# Tuning a nanobody against ribosomal RNA large subunit methyltransferase H

The target was ribosomal RNA large subunit methyltransferase H from Pseudomonadota, a bacterial enzyme that methylates 23S rRNA. The site was a largely helical surface with charged side chains beside a leucine-rich patch.

Target sequence: MKIQIIAVGRKMPEWVDVACSDYLKRMPRELNIQLTTIALAQRKSRVSAEQLRRQEGALILKKIPRGSFSIALDEHGKQWSSLEWSEQMERWLPEYAQVNLIIGGPEGLADQCRKACAQTIALGRMTMPHALVRVVLIEQLYRASTLLSGHPYHRE

Starting nanobody sequence: QVQLVESGGGLVQPGGSLRLSCAASGFTFRPSRMGWYRQAPGKQRELVARFIGGYWTVYADSVKGRFTISGDNAKNTVYLQMNSLKPEDTAVYYCNAAAFRRGPSGPRDDYWGQGTQVTVSS

In silico complex, binder last:
């Protein structure tokens, strides 16, 4: 199975890139977790938030293969515990060749992207800086993998 | 009615080999994971090997390189090939399976076999 994380925003603080790389290199090979970055839509004079979302949304959709299973990350989505993340990952393994986890830009996700997603999930009720969202997601995916494998990390 | 039936246990000399089998029946959906645990007298049950999603294998450090887990997905059967057996491998070996009930939010249940004795002694 492949898990593709599609995240809007390529330029991140160094601590973000270091944290993401550290957890990604620890992932079991069978999950094949990859981070795909999308460029932020350029803000030019009089470009609306809806236009920015639509431009970013078009780029996101190009990264989603036909027949793959997509989940949007949105603070208004259903919350999963770490245990629920592990159980969902366990359901995905035999069922899907590819799962996509989508993090929109600062203006959010276009409706066309939300409609392409089977579910919308929140990492919590708290508002987070955009850069931190990908770090938290990657850490929780690693934690879920250790719950499945029995690796002692999940006790931390 | 879910059933897990272990076989292949027995008495073997140090350095010998055994192959354990676990046949699973009565599941509505294929198990999401199957594996082997063991419990020696006076010790807690411990994970030996796990077969997740039909292809992801995980081993306890104490058995890596000596034990191999494999599966026959068509028959819901998992095997444990145990080579280079040591006296400290002496335990009751239990088959475990995890399966989800109906629906995307259905609970995951764990199922256990009755166990098969493996004894490694000169």
């Amino acid at each position: 199975m492949k898990i593709q994380i599609i995240a809007v925003g390529r330029k991140m603080p160094e601590w973000v890139d270091v944290a993401c790389s550290d957890y990604l290199k620890r992932m079991p090979r069978e999950l094949n977790i990859q981070l795909t970055t999308i460029a932020l839509a350029q803000r030019k004079s009089r470009v609306s938030a809806e236009q920015l979302r639509r431009q970013e949304g078009a780029l996101i959709l190009k990264k989603i293969p036909r027949g793959s299973f997509s989940i949007a990350l949105d603070e208004h989505g259903k919350q999963w515990s770490s245990l629920e993340w592990s159980e969902q990952m366990e359901r995905w393994l035999p069922e899907y060749a590819q799962v996509n986890l989508i993090i929109g830009g600062p203006e959010g996700l276009a409706d066309q992207c939300r409609k392409a997603c089977a579910q919308t999930i929140a990492l919590g009720r708290m508002t987070m800086p955009h850069a931190l969202v990908r770090v938290v997601l990657i850490e929780q995916l690693y934690r879920a993998s250790t719950l499945l494998s029995g690796h002692p990390y999940h006790r931390e | 009615q879910v059933q897990l039936v272990e076989s292949g246990g027995g008495l073997v000399q140090p350095g010998g080999s055994l192959r354990l089998s676990c046949a699973a029946s009565g599941f509505t959906f294929r198990p999401s994971r199957m594996g082997w645990y063991r419990q020696a007298p006076g010790k807690q049950r411990e994970l030996v090997a796990r077969f997740i999603g039909g292809y992801w294998t995980v081993y306890a450090d104490s058995v890596k390189g000596r034990f191999t887990i494999s599966g026959d997905n068509a028959k819901n059967t998992v095997y444990l090939q145990m080579n280079s057996l040591k006296p400290e491998d002496t335990a009751v070996y239990y088959c475990n399976a995890a399966a989800f009930r109906r629906g995307p939010s259905g609970p995951r249940d764990d199922y256990w076999g009755q166990g098969t004795q493996v004894t490694v002694s000169s």

All structures and outcomes described here were computed, and none was measured experimentally. Residues are numbered sequentially along each chain, without an antibody numbering scheme.

At the start, the nanobody used all three binding loops, CDR1, CDR2 and CDR3. CDR2 lay against the target around E30, L93 and L148. CDR1 and CDR3 converged on target E90, while the CDR3 backbone formed hydrogen bonds with target R91. Each trial altered the best design so far, called the template, and was judged against it.

## Trial 1: G53M

Replacing G53 in CDR2 with methionine was predicted to weaken binding greatly, so the template stayed. The glycine had only grazed target L93 and P94, and the variant could not be placed reliably on the target. Glycine may have been needed for its small size or its backbone flexibility.

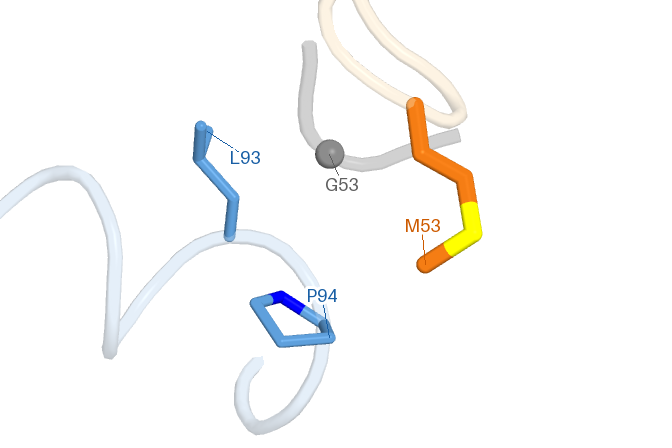
G53M is shown near target L93 and P94, with the old residue in gray, the new one in orange and target residues in blue. In every panel, a dashed line is a polar contact in that particular model; some don't hold up in repeat predictions, and the text doesn't count them.

## Trial 2: F100T

Predicted affinity fell with F100T in CDR3, and the change was dropped. The phenylalanine had rested against target E90 and R91, whereas threonine made no lasting contact. Charged side chains have hydrocarbon stems on which a ring can lie, and threonine was probably too short to reach them.

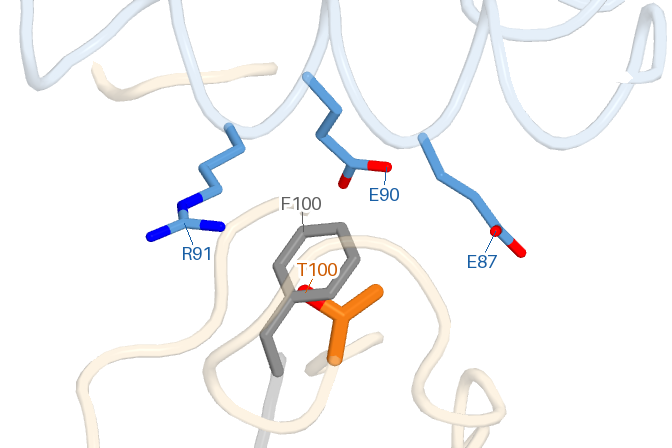
F100T is shown with target E87, E90 and R91.

## Trial 3: S105Y

The CDR3 change S105Y outperformed the template in silico and was carried forward. Serine had merely brushed target R91. Tyrosine packed against target K78 and W80 and formed hydrogen bonds with W80 and Q119, while the backbone of binder P104 gained a hydrogen bond to target Q88. A large ring with a polar tip apparently extended the interface to a surface beyond serine's reach.

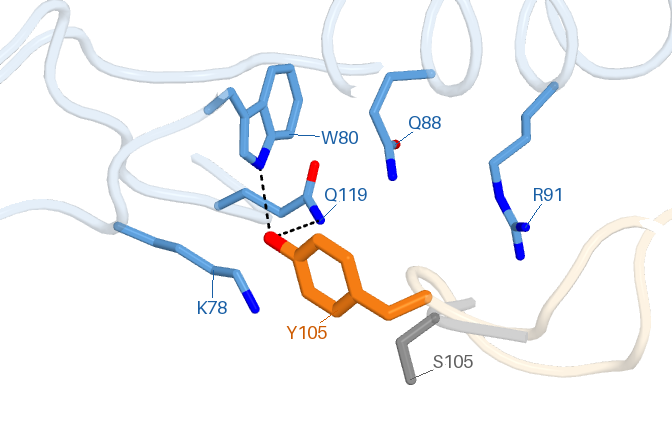
S105Y is shown with target K78, W80, Q88, R91 and Q119.

## Trial 4: R30L and T57K

Combining R30L in CDR1 with T57K in CDR2 left predicted affinity about level, and neither was kept. Binder R30 had leaned on target P94, and binder T57 had skimmed target E30. Neither replacement held a contact. The old contacts may have mattered little in this template, although opposing effects could also have cancelled.

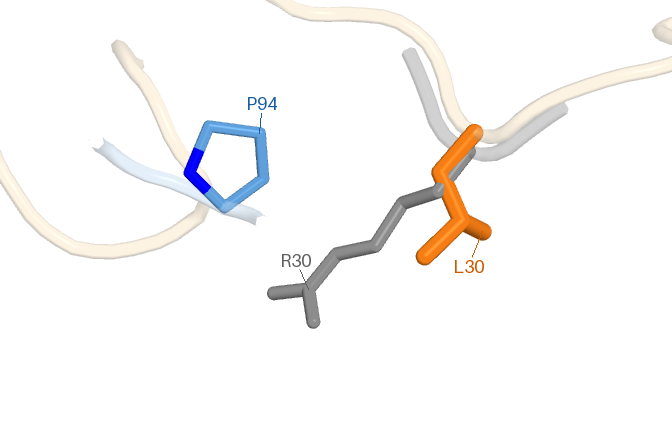
R30L is shown beside target P94.

## Trial 5: W56I

W56I in CDR2 was expected to reduce affinity and was set aside. Tryptophan had spread across target P28, E30, L31, L93, S145, L148 and S149, but isoleucine reached only L148 and S149. Binder R50 and Y55 also lost their hydrogen bonds to the target backbone at L148 and L93, respectively. New packing between binder I52 and target E90 did not compensate, suggesting that this broad patch needed a broad side chain.

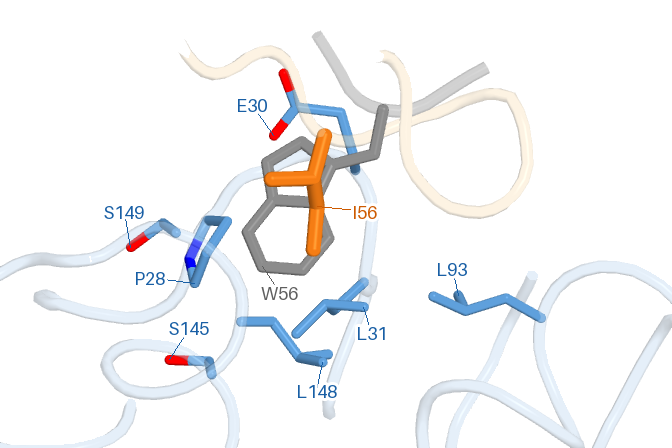
W56I is shown with target P28, E30, L31, L93, S145, L148 and S149.

## Trial 6: R108G

With R108G in CDR3, predicted affinity fell sharply, and the template was retained. Arginine had formed a salt bridge with target E90, which glycine could not replace. Binder Y105 also lost its hydrogen bond to target W80, although binder W56 gained one to target E30. The missing charge pair was the likeliest cause, perhaps compounded by a looser loop.

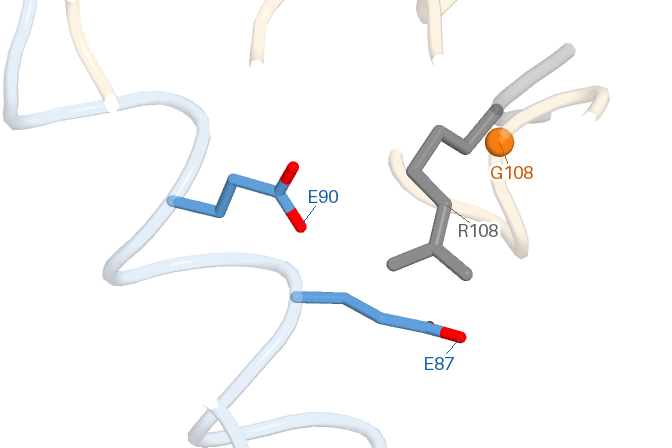
R108G is shown with target E87 and E90.

## Trial 7: P31I and Y55F

Together, P31I in CDR1 and Y55F in CDR2 were predicted to strengthen binding, and both entered the template. Isoleucine lightly touched target P94, where proline had made no stable contact. Phenylalanine gave up tyrosine's hydrogen bonds to the backbone of target M1 and L93, but packed against M1, E30 and L93. Meanwhile, binder R30 gained a salt bridge with target E95. Removing the rigid proline may have let its neighbour reposition, but this trial could not apportion credit between the changes.

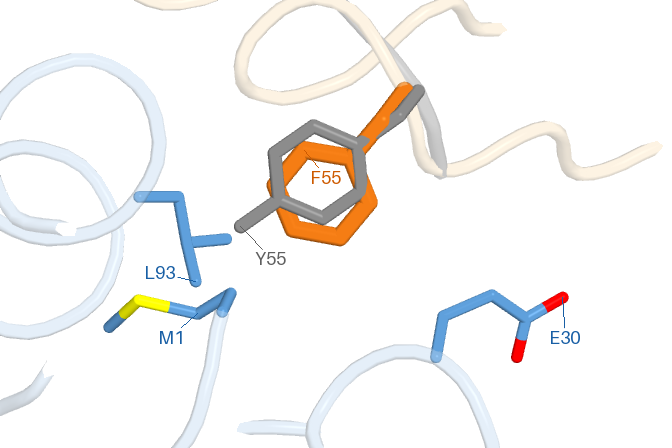
Y55F is shown with target M1, E30 and L93.

## Trial 8: I52V and G106L

The pairing of I52V in CDR2 with G106L in CDR3 underperformed badly in silico and was discarded. Isoleucine had packed against target L148, while the shorter valine only grazed L93 and L148. Binder position 106 kept its backbone hydrogen bond to target R91. Elsewhere, binder W56 lost its packing with target L93, and binder Y105 its hydrogen bond to target W80. Looser CDR2 packing, a disturbed CDR3 or both could have been responsible.

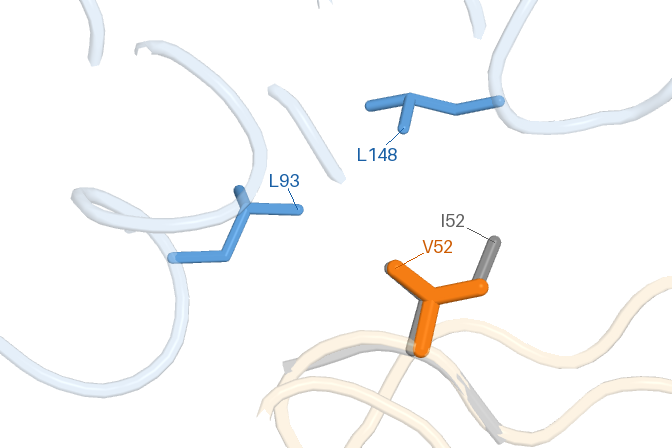
I52V is shown with target L93 and L148.

## Trial 9: Y105N

Y105N in CDR3 was expected to hurt, so tyrosine stayed. Its packing against target K78 and W80 and its hydrogen bond to W80 gave way to glancing contacts with K78 and R91. Asparagine can form hydrogen bonds, but it seemingly lacked the reach and flat surface that this spot required.

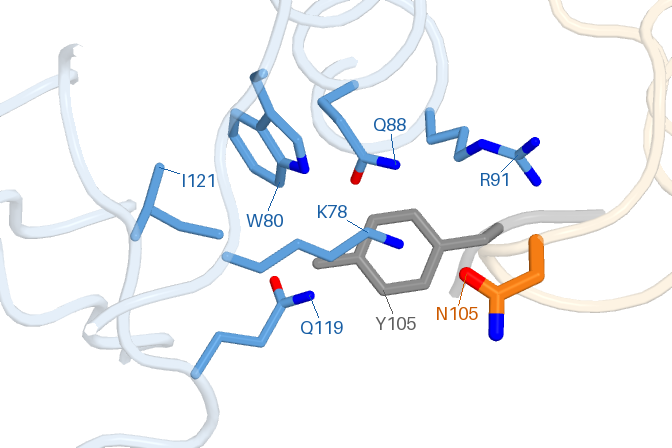
Y105N is shown with target residues including K78, W80 and R91.

## Trial 10: R50K and P107F

Predicted affinity fell steeply when R50K in CDR2 accompanied P107F in CDR3, and both were rejected. Binder R50 had donated a hydrogen bond to the backbone of target L148, and binder P107 had only brushed target R91. The variant had no dependable modelled position. Lysine may have failed to mimic arginine's geometry, or losing proline may have reshaped CDR3, but the two effects could not be separated.

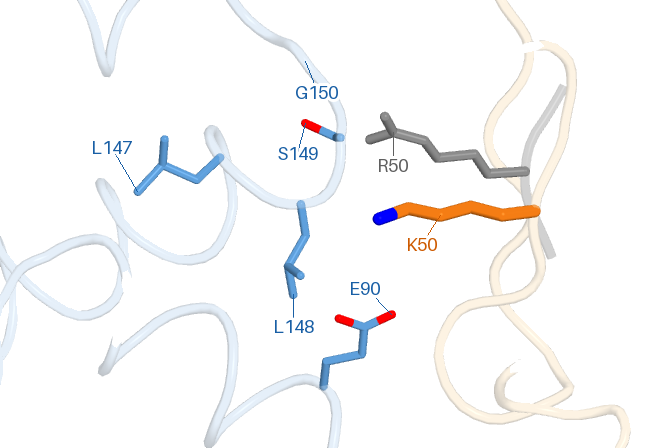
R50K is shown with target E90, L147, L148, S149 and G150.

## Trial 11: R30L

Tried alone on the current template, R30L in CDR1 was predicted to weaken binding and was not adopted. Leucine preserved the packing against target P94 but lost arginine's hydrogen bond to that residue's backbone and its salt bridge with target E95. Binder Y105 also let go of target W80. In trial 4, R30 had not yet made these polar contacts, which may explain why the same change was tolerated there.

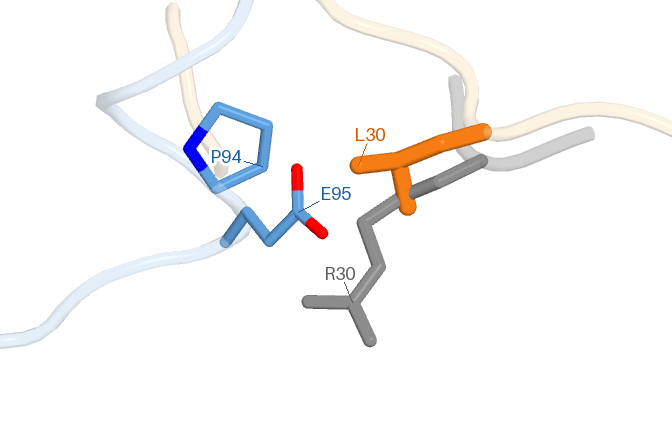
R30L is shown with target P94 and E95.

## Trial 12: G53D

G53D in CDR2 was expected to reduce affinity severely, and glycine remained. In place of a design whose glycine sat just against target L93 and P94 came one with no trustworthy placement. Since hydrophobic methionine and charged aspartate fared alike, the likely constraint was space or backbone shape.

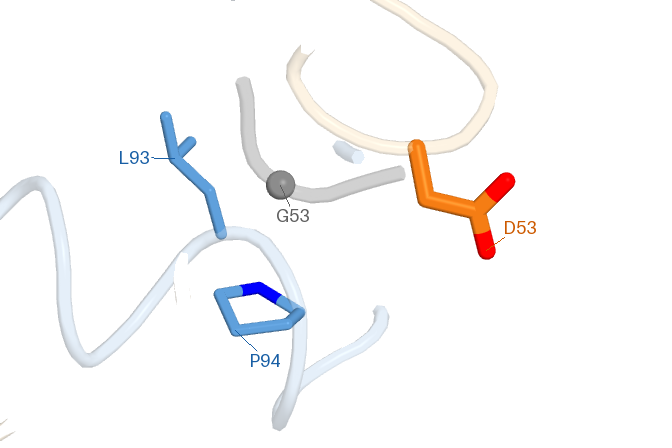
G53D is shown laid onto the earlier design's pose, near target L93 and P94.

## Trial 13: R101G and P107V

The CDR3 changes R101G and P107V together underperformed in silico and were left behind. Both original residues had only skimmed target R91, and neither replacement kept a contact. Nearby, binder P104 lost its backbone hydrogen bond to target Q88, and binder Y105 lost its packing with target K78 and its hydrogen bond to W80. One or both original residues may therefore have helped to position the loop.

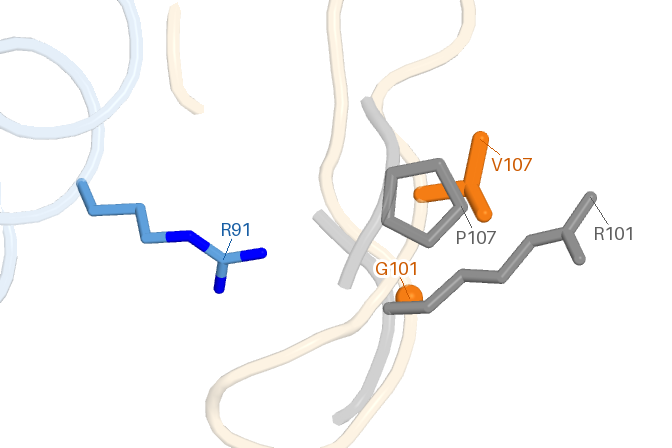
R101G and P107V are shown with target R91.

## Trial 14: Y105L

Y105L in CDR3 was predicted to weaken binding substantially, leaving the template unchanged. Leucine made only a faint contact with target R91, abandoning tyrosine's interactions with K78 and W80. The hydrogen bond between binder P104 and target Q88 also disappeared. Alongside serine and asparagine, this suggested that neither polarity nor hydrophobicity alone could stand in for tyrosine.

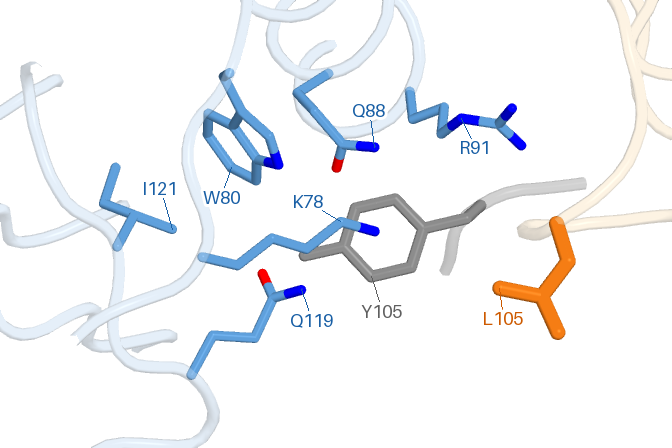
Y105L is shown with target residues including K78, W80, Q88 and R91.

## Trial 15: F29Y and F55Y

F29Y in CDR1 and the reversion F55Y in CDR2 made little difference to predicted affinity, so the template stood. Neither ring at binder position 29 engaged the target. Binder Y55 regained its hydrogen bonds to the backbone of target M1 and L93 but stopped packing against M1. Either ring thus seemed acceptable at position 55, hinting, without proof, that P31I had mattered in trial 7.

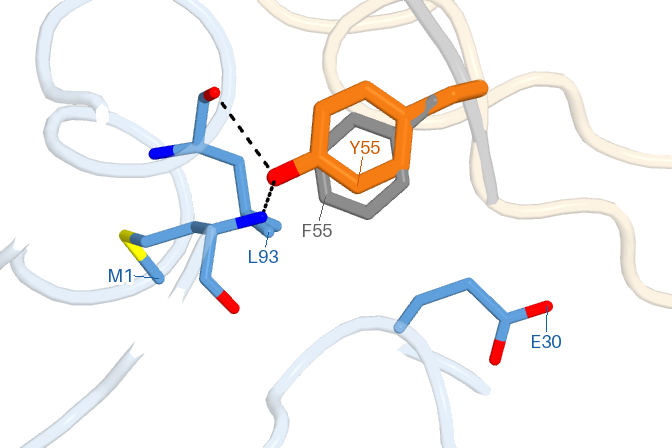
F55Y is shown with target M1, E30 and L93.

## Trial 16: F29S

Predicted affinity rose with F29S in CDR1, and this variant became the template. Neither phenylalanine nor serine made a persistent contact with the target, so the contacts did not explain the gain.

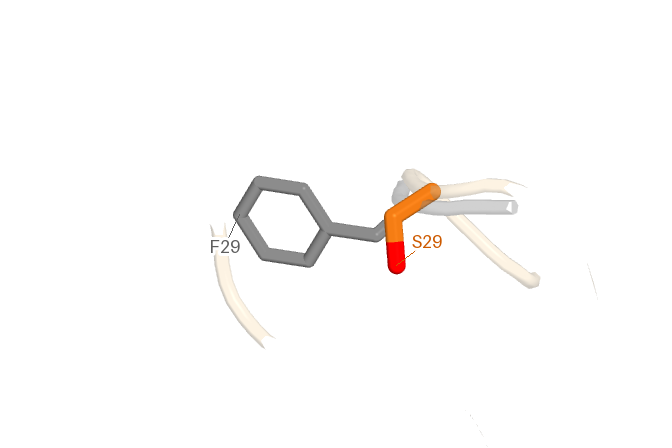
F29S is shown with no target residue close enough to be drawn.

## The resulting design

The best design overall came from trial 16 and carried F29S, P31I, Y55F and S105Y. It far outperformed the starting nanobody in silico, and its interface was predicted with confidence.

Final nanobody sequence: QVQLVESGGGLVQPGGSLRLSCAASGFTSRISRMGWYRQAPGKQRELVARFIGGFWTVYADSVKGRFTISGDNAKNTVYLQMNSLKPEDTAVYYCNAAAFRRGPYGPRDDYWGQGTQVTVSS

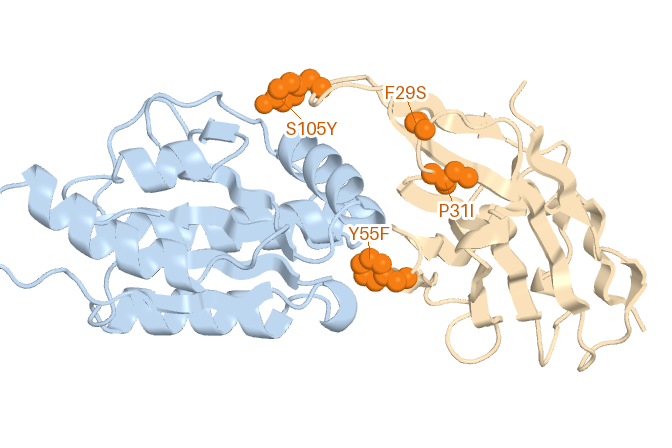
The whole final complex is shown with the target in pale blue, the binder in pale orange and the side chains that differ from the start as orange spheres.

## What this target wants from a binder

The predictions favored arginines facing the target's glutamates: binder R33 and R108 at E90, and binder R30 at E95. Binder S32 added a hydrogen bond to target E90, and the backbone of binder G103, P104 and G106 held target R91.

They also favored aromatic side chains for packing. Binder W56 covered the patch around target L93 and L148, binder F100 lay over target E87, E90 and R91, and binder Y105 reached target K78 and W80. Smaller replacements at each of these binder positions lowered predicted affinity, while position 55 appeared to accept phenylalanine or tyrosine.

Elsewhere in the binder, the predictions favored glycine at 53 and serine at 29, with isoleucine at 31 supported only as part of a pair. R50 and I52, which met target L148, seemed worth preserving, as did binder R101, G106 and P107, although all five were changed only in pairs. Above all, the predictions argued against shrinking the aromatic anchors, removing salt bridges or assuming that a loop residue with little target contact was free to change.